Researcher: The target is a stress responsive A/B barrel domain from Aeromonadales. Its sequence is: MIKHVVMWKFKEGTEAQMNQFLDGLRGLVGQIEVLKSLEVGANINPKEKFSASLICEFDSMEDLNSYATDPRHVAVASICKDITLERVAVDFEE

The starting design is an 80-residue minibinder: SSEALEEYLNRLALAAAEEQSTAREEAKKTGSRAEFERRAQEIKEKYMALVDRLRVSEADRAMAKRKVDNVHDVMLDPQQ

Where does it sit?

Modeller: Its first and third helices lie against a helical face of the target, around the target's P71, V74 and S78, while its tail reaches strand residue R87. Every structure here is a prediction, and every gain, loss or tie is calculated rather than measured.

Researcher: With the starting design as the template, how does a binder candidate with E6→R, L14→S and Q79→L fare?

Modeller: It ranks worse. Position 6 loses its hydrogen bond to target Q20, and serine gives up leucine's fit against target P71 and R72, probably being too small and polar. The new L79 meets target A68 and hydrogen-bonds through backbone to R87.

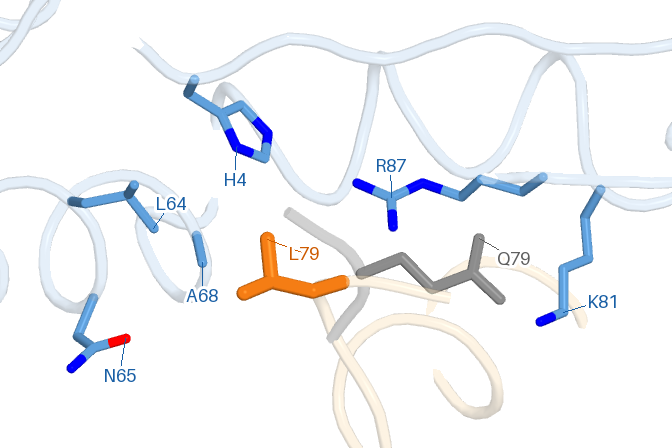
Q79→L near target A68 and R87, with the old side chain gray, the new one orange and target residues blue. Throughout, dashed lines are the polar contacts of just the one model drawn; the description keeps to bonds found in a majority of the models.

Researcher: What about E6→P with Q80→F?

Modeller: The ranking is essentially unchanged. The hydrogen bond to target Q20 goes, as do the tail's backbone bonds from position 80 to target H4 and R87. These seem dispensable, though binder A13 gains contact with target A75.

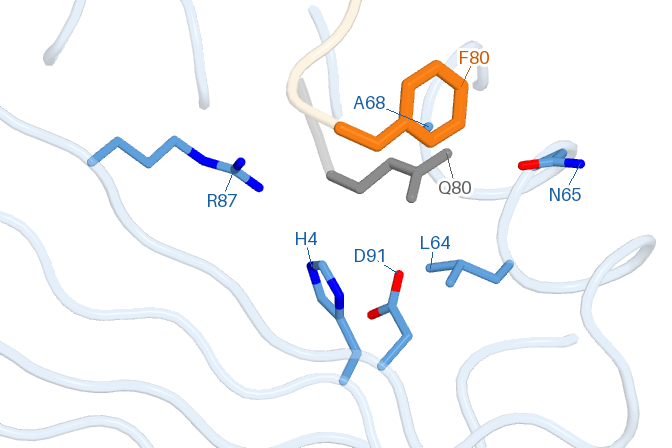
Q80→F near target H4, A68 and R87.

Researcher: And E6→S, A17→E and D73→P?

Modeller: That ranks far lower, with no reliable placement on the target. Binder A17 sits against target P71 and V74, a nonpolar patch ill suited to a charge, and proline could disrupt the third helix. Either might be responsible.

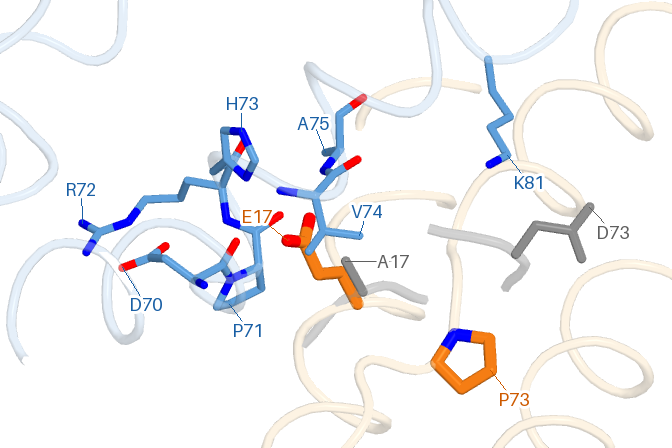
A17→E and D73→P, laid onto the template's pose, near target P71, V74 and K81.

Researcher: How do A13→F and E18→Y compare?

Modeller: They are computed to be unfavorable. Phenylalanine finds no stable partner where alanine grazed target A75. Tyrosine touches target P71 as glutamate did, but binder L14 loses that proline, so the added bulk may disturb the fit.

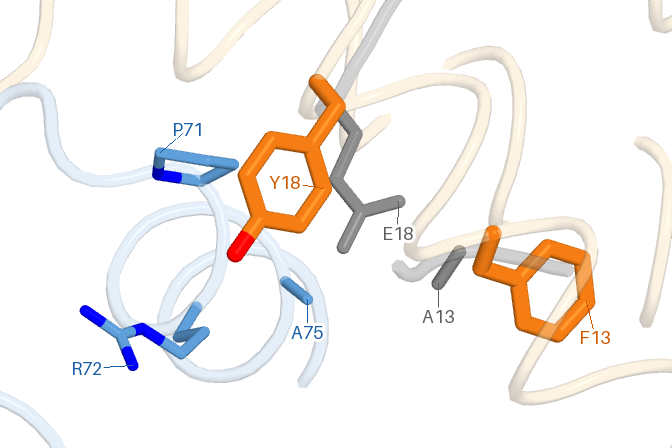
A13→F and E18→Y near target P71, R72 and A75.

Researcher: What happens with L14→V and E18→D?

Modeller: The candidate ranks lower. Aspartate still reaches target P71, but valine only brushes P71 and A75, and leucine's contact with R72 is gone. Position 14 probably needs the longer side chain.

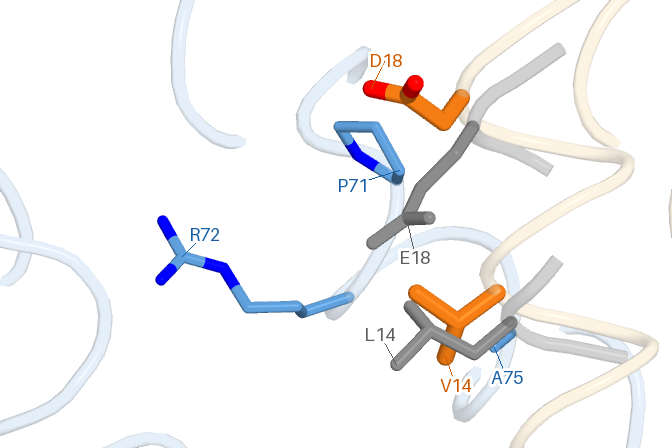
L14→V and E18→D near target P71, R72 and A75.

Researcher: And A17→F, V74→R and M75→I?

Modeller: These rank much worse, leaving the binding arrangement uncertain. All three original residues touch the target's V74. A ring, a long charged chain and a branched replacement for methionine could each upset that nonpolar cluster.

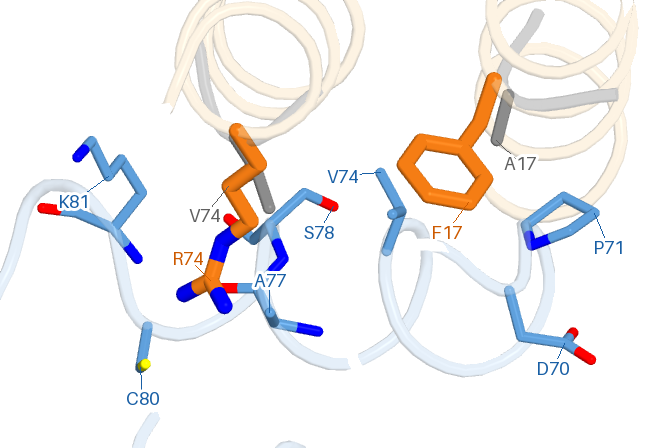
A17→F and V74→R, laid onto the template's pose, near target P71, V74, A77 and K81.

Researcher: What do A27→G and N70→D do?

Modeller: They rank better and form the new template. Position 27 stays off the interface. Aspartate remains against target S78 and K81, but trades asparagine's hydrogen bonds to S78 and D82 for a like charge beside D82. Binder K67 gains a hydrogen bond to target S78, and binder E6 and A13 gain contacts, which might compensate; the cause is unclear.

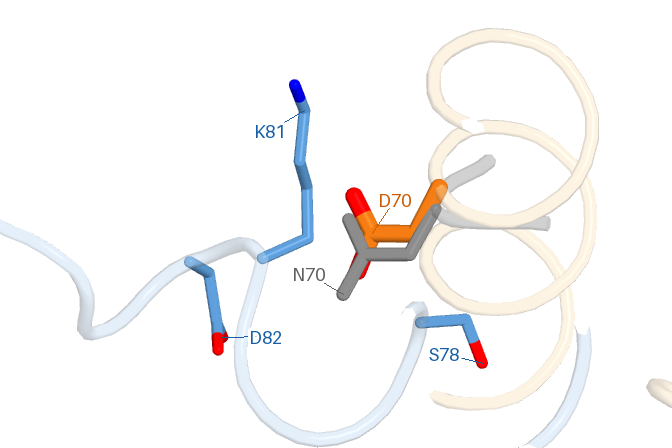
N70→D near target S78, K81 and D82.

Researcher: How about K67→Q with D70→W?

Modeller: That pair is computed to be unfavorable. Glutamine keeps the bond to target S78, and tryptophan spreads across target V74, A77, S78 and K81. However, binder A13, L14 and R24 lose contacts, suggesting that bulk here unsettles the first helix.

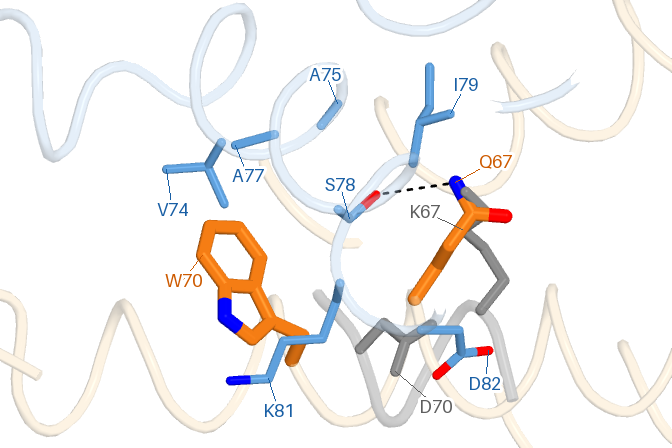
K67→Q and D70→W near target V74, A77, S78 and K81.

Researcher: And R66→Y with M75→F?

Modeller: It ranks far worse, and no dependable pose emerges. Binder R66 has no stable partner in this template, whereas M75 rests against target V74. A rigid ring may not fit where flexible methionine does, though neither change is isolated.

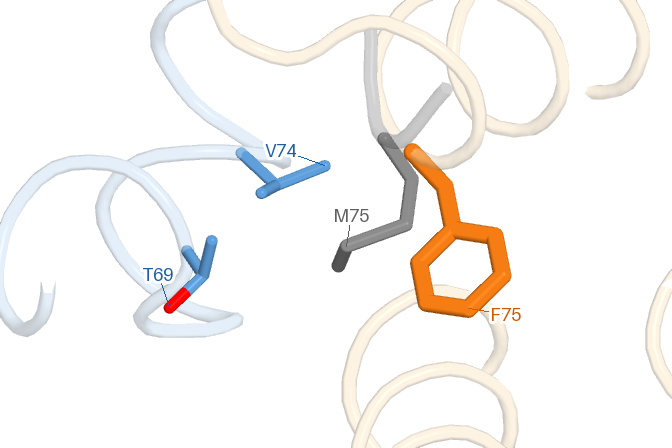
M75→F near target T69 and V74.

Researcher: What comes of S21→Y, T30→R and D70→N?

Modeller: This candidate ranks higher and becomes the template. Tyrosine extends serine's contact with target P71 to T69 as well. Asparagine removes the like charge and restores hydrogen bonds to target D82 and the S78 backbone. Position 30 stays clear of the target. Both interface changes plausibly help, but the credit cannot be divided.

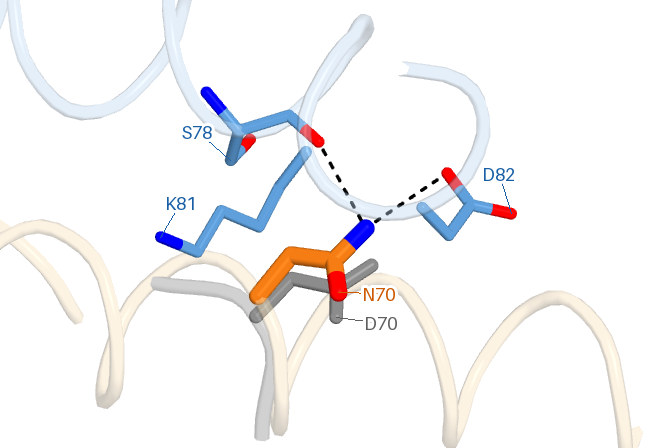
D70→N near target S78, K81 and D82.

Researcher: And E18→D with D73→T?

Modeller: Together they rank lower. Aspartate retains target P71, threonine settles closer to target K81, and binder Q79 loses its packing against target R87. The contacts offer no clear explanation.

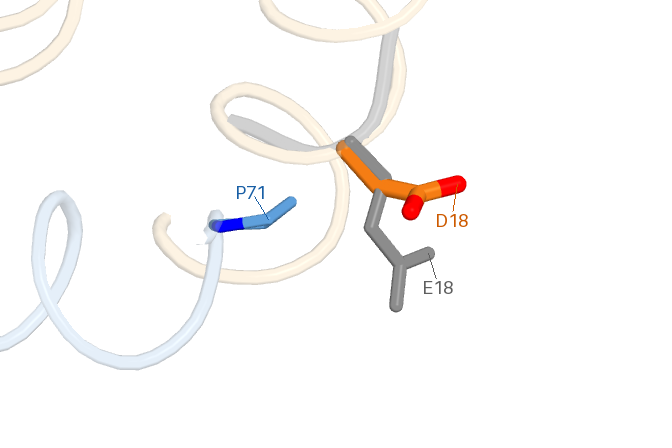
E18→D beside target P71.

Researcher: What about A17→Y and V74→P?

Modeller: They are computed to be strongly unfavorable. Tyrosine keeps alanine's partners and hydrogen-bonds to the target's T69 backbone, but proline, a helix breaker, loses valine's contacts with target V74, A77 and K81. The binder shifts, pulling its L14 off target P71 and R72 and its R24 off T69.

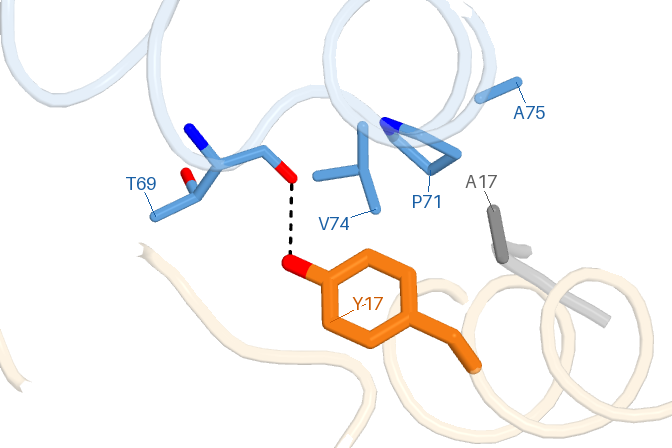
A17→Y near target T69, P71 and V74.

Researcher: How do L5→F and K67→I fare?

Modeller: They rank better, so both enter the template. Position 5 has no lasting target contact either way, and isoleucine only skims target S78, where lysine had lost its hold. Binder A13 now meets target A75, and binder M75 reaches T69, so the benefit may be indirect.

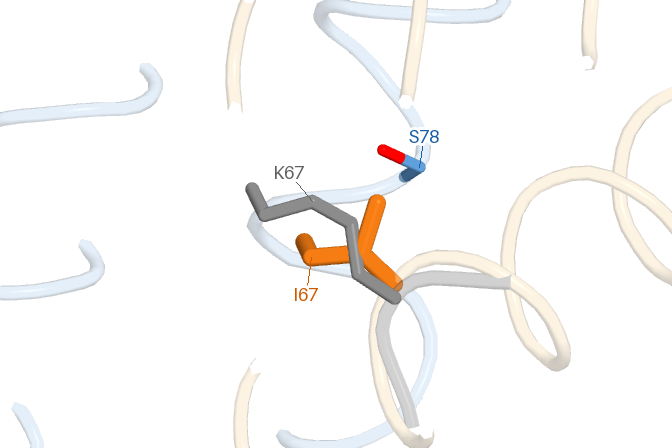
K67→I beside target S78.

Researcher: And E6→Q, N10→D and I67→K?

Modeller: The ranking holds level, and the template stays. Positions 6 and 10 merely graze target Q20, and lysine brushes target S78 and I79. Binder M75 loses target T69 without evident cost.

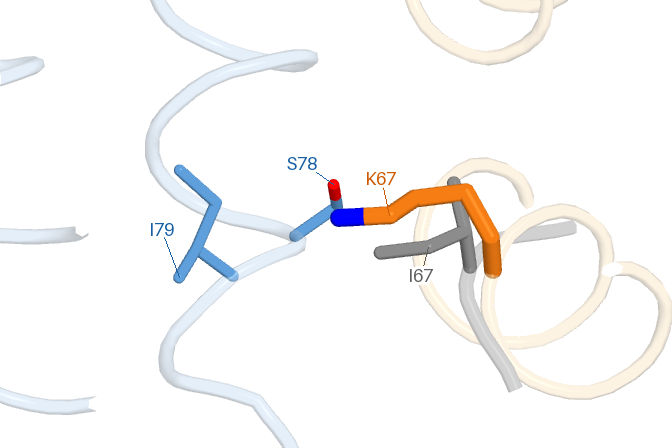
I67→K near target S78 and I79.

Researcher: What of N10→D with T22→A?

Modeller: It ranks about the same. Position 10 gives up a faint touch on target Q20, and position 22 engages nothing on the target before or after, so little is at stake.

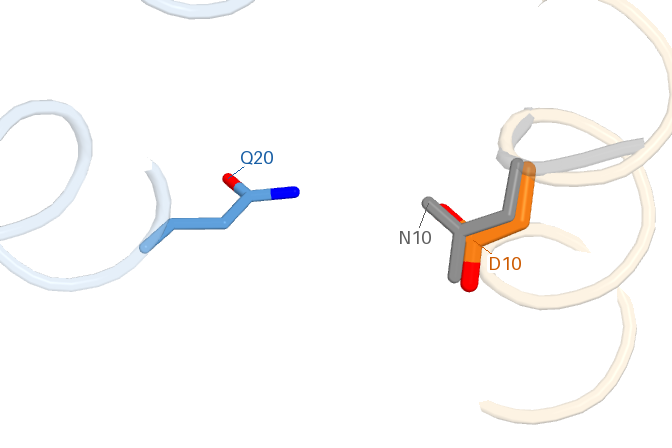
N10→D near target Q20.

Researcher: And E6→Q, A49→R and I67→K?

Modeller: They are computed to be neutral. Position 49, on the second helix, makes no stable target contact. Glutamine and lysine again touch only lightly, and binder M75 again leaves target T69. Isoleucine at 67 appears unnecessary.

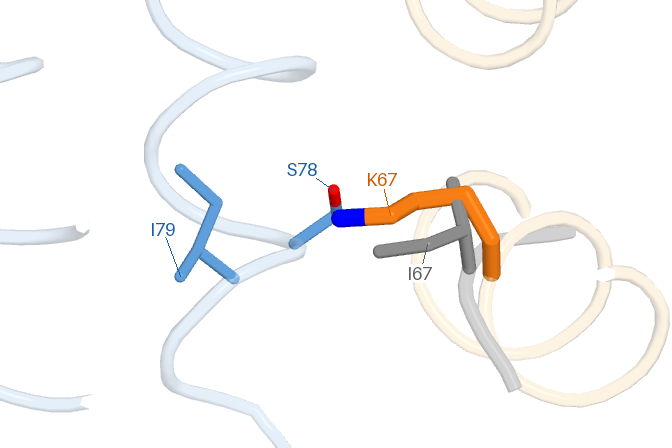
I67→K beside target S78 and I79.

Researcher: How about V71→I, P78→A and Q79→L?

Modeller: That candidate ranks much lower. Isoleucine fits closer to target V74 and S78, but alanine largely loses proline's contact with target A68 and T69, and position 79 loses its backbone bond to target R87. Proline's rigidity may position the tail, although crowding at 71 could also contribute.

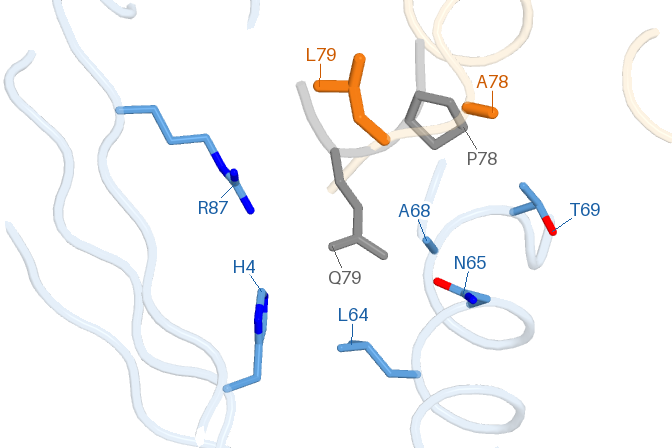
P78→A and Q79→L near target A68, T69 and R87.

Researcher: And E6→Q with N10→D?

Modeller: The rank barely moves. Glutamine picks up a slight contact with target Q20 as position 10 loses one. Since adding I67→K to this pair also ties, position 67 seems to matter little.

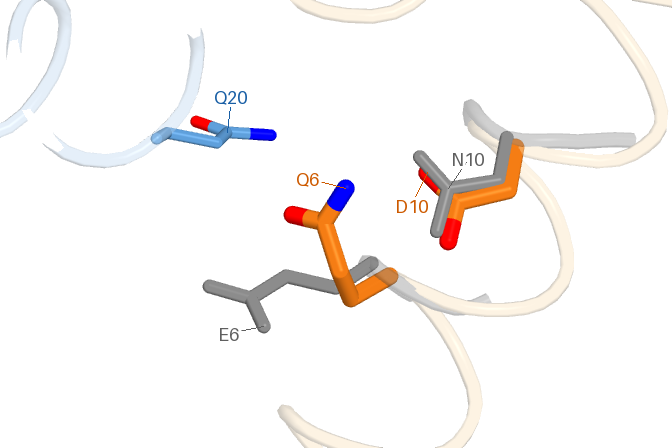
E6→Q and N10→D near target Q20.

Researcher: Which design comes out best overall?

Modeller: The template carrying L5→F, S21→Y, A27→G, T30→R and K67→I, with asparagine restored at 70. It ranks far better than the start, and its interface is confidently predicted. Its sequence is: SSEAFEEYLNRLALAAAEEQYTAREEGKKRGSRAEFERRAQEIKEKYMALVDRLRVSEADRAMAKRIVDNVHDVMLDPQQ

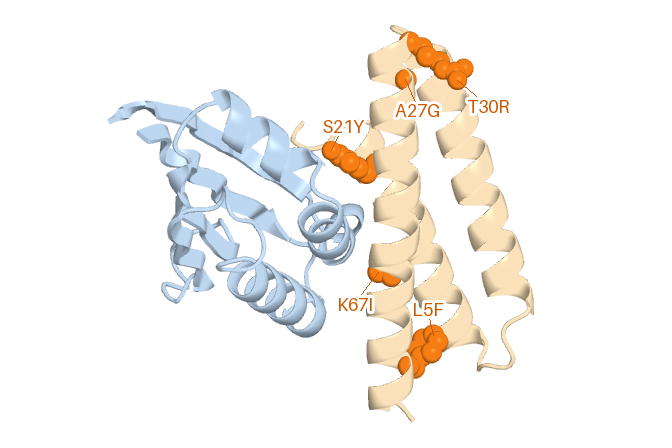
The final complex, with the target pale blue, the binder pale orange and side chains differing from the start as orange spheres.

Researcher: So what does this target want from a binder?

Modeller: The predictions favor a close, largely nonpolar fit around target P71 and V74, though grouped changes make each preference an inference. On the binder's first helix, that means small alanines at 13 and 17, leucine at 14, glutamate at 18, and Y21 and R24 reaching target T69. On the third, binder V74 and M75 cover the target's V74, while binder N70 hydrogen-bonds to target S78 and D82, and binder R66 forms a salt bridge with D82. In the tail, binder P78 rests against target A68 and T69, and binder Q79 bonds through backbone to target R87.

Binder positions 6, 10, 22, 49 and 80 look tolerant, and 67 takes lysine or isoleucine. The predictions disfavor shortening 14 or 18, bulk or charge at 17, large rings at 13, 70 or 75, arginine at 74, proline within the third helix, and losing the tail's proline.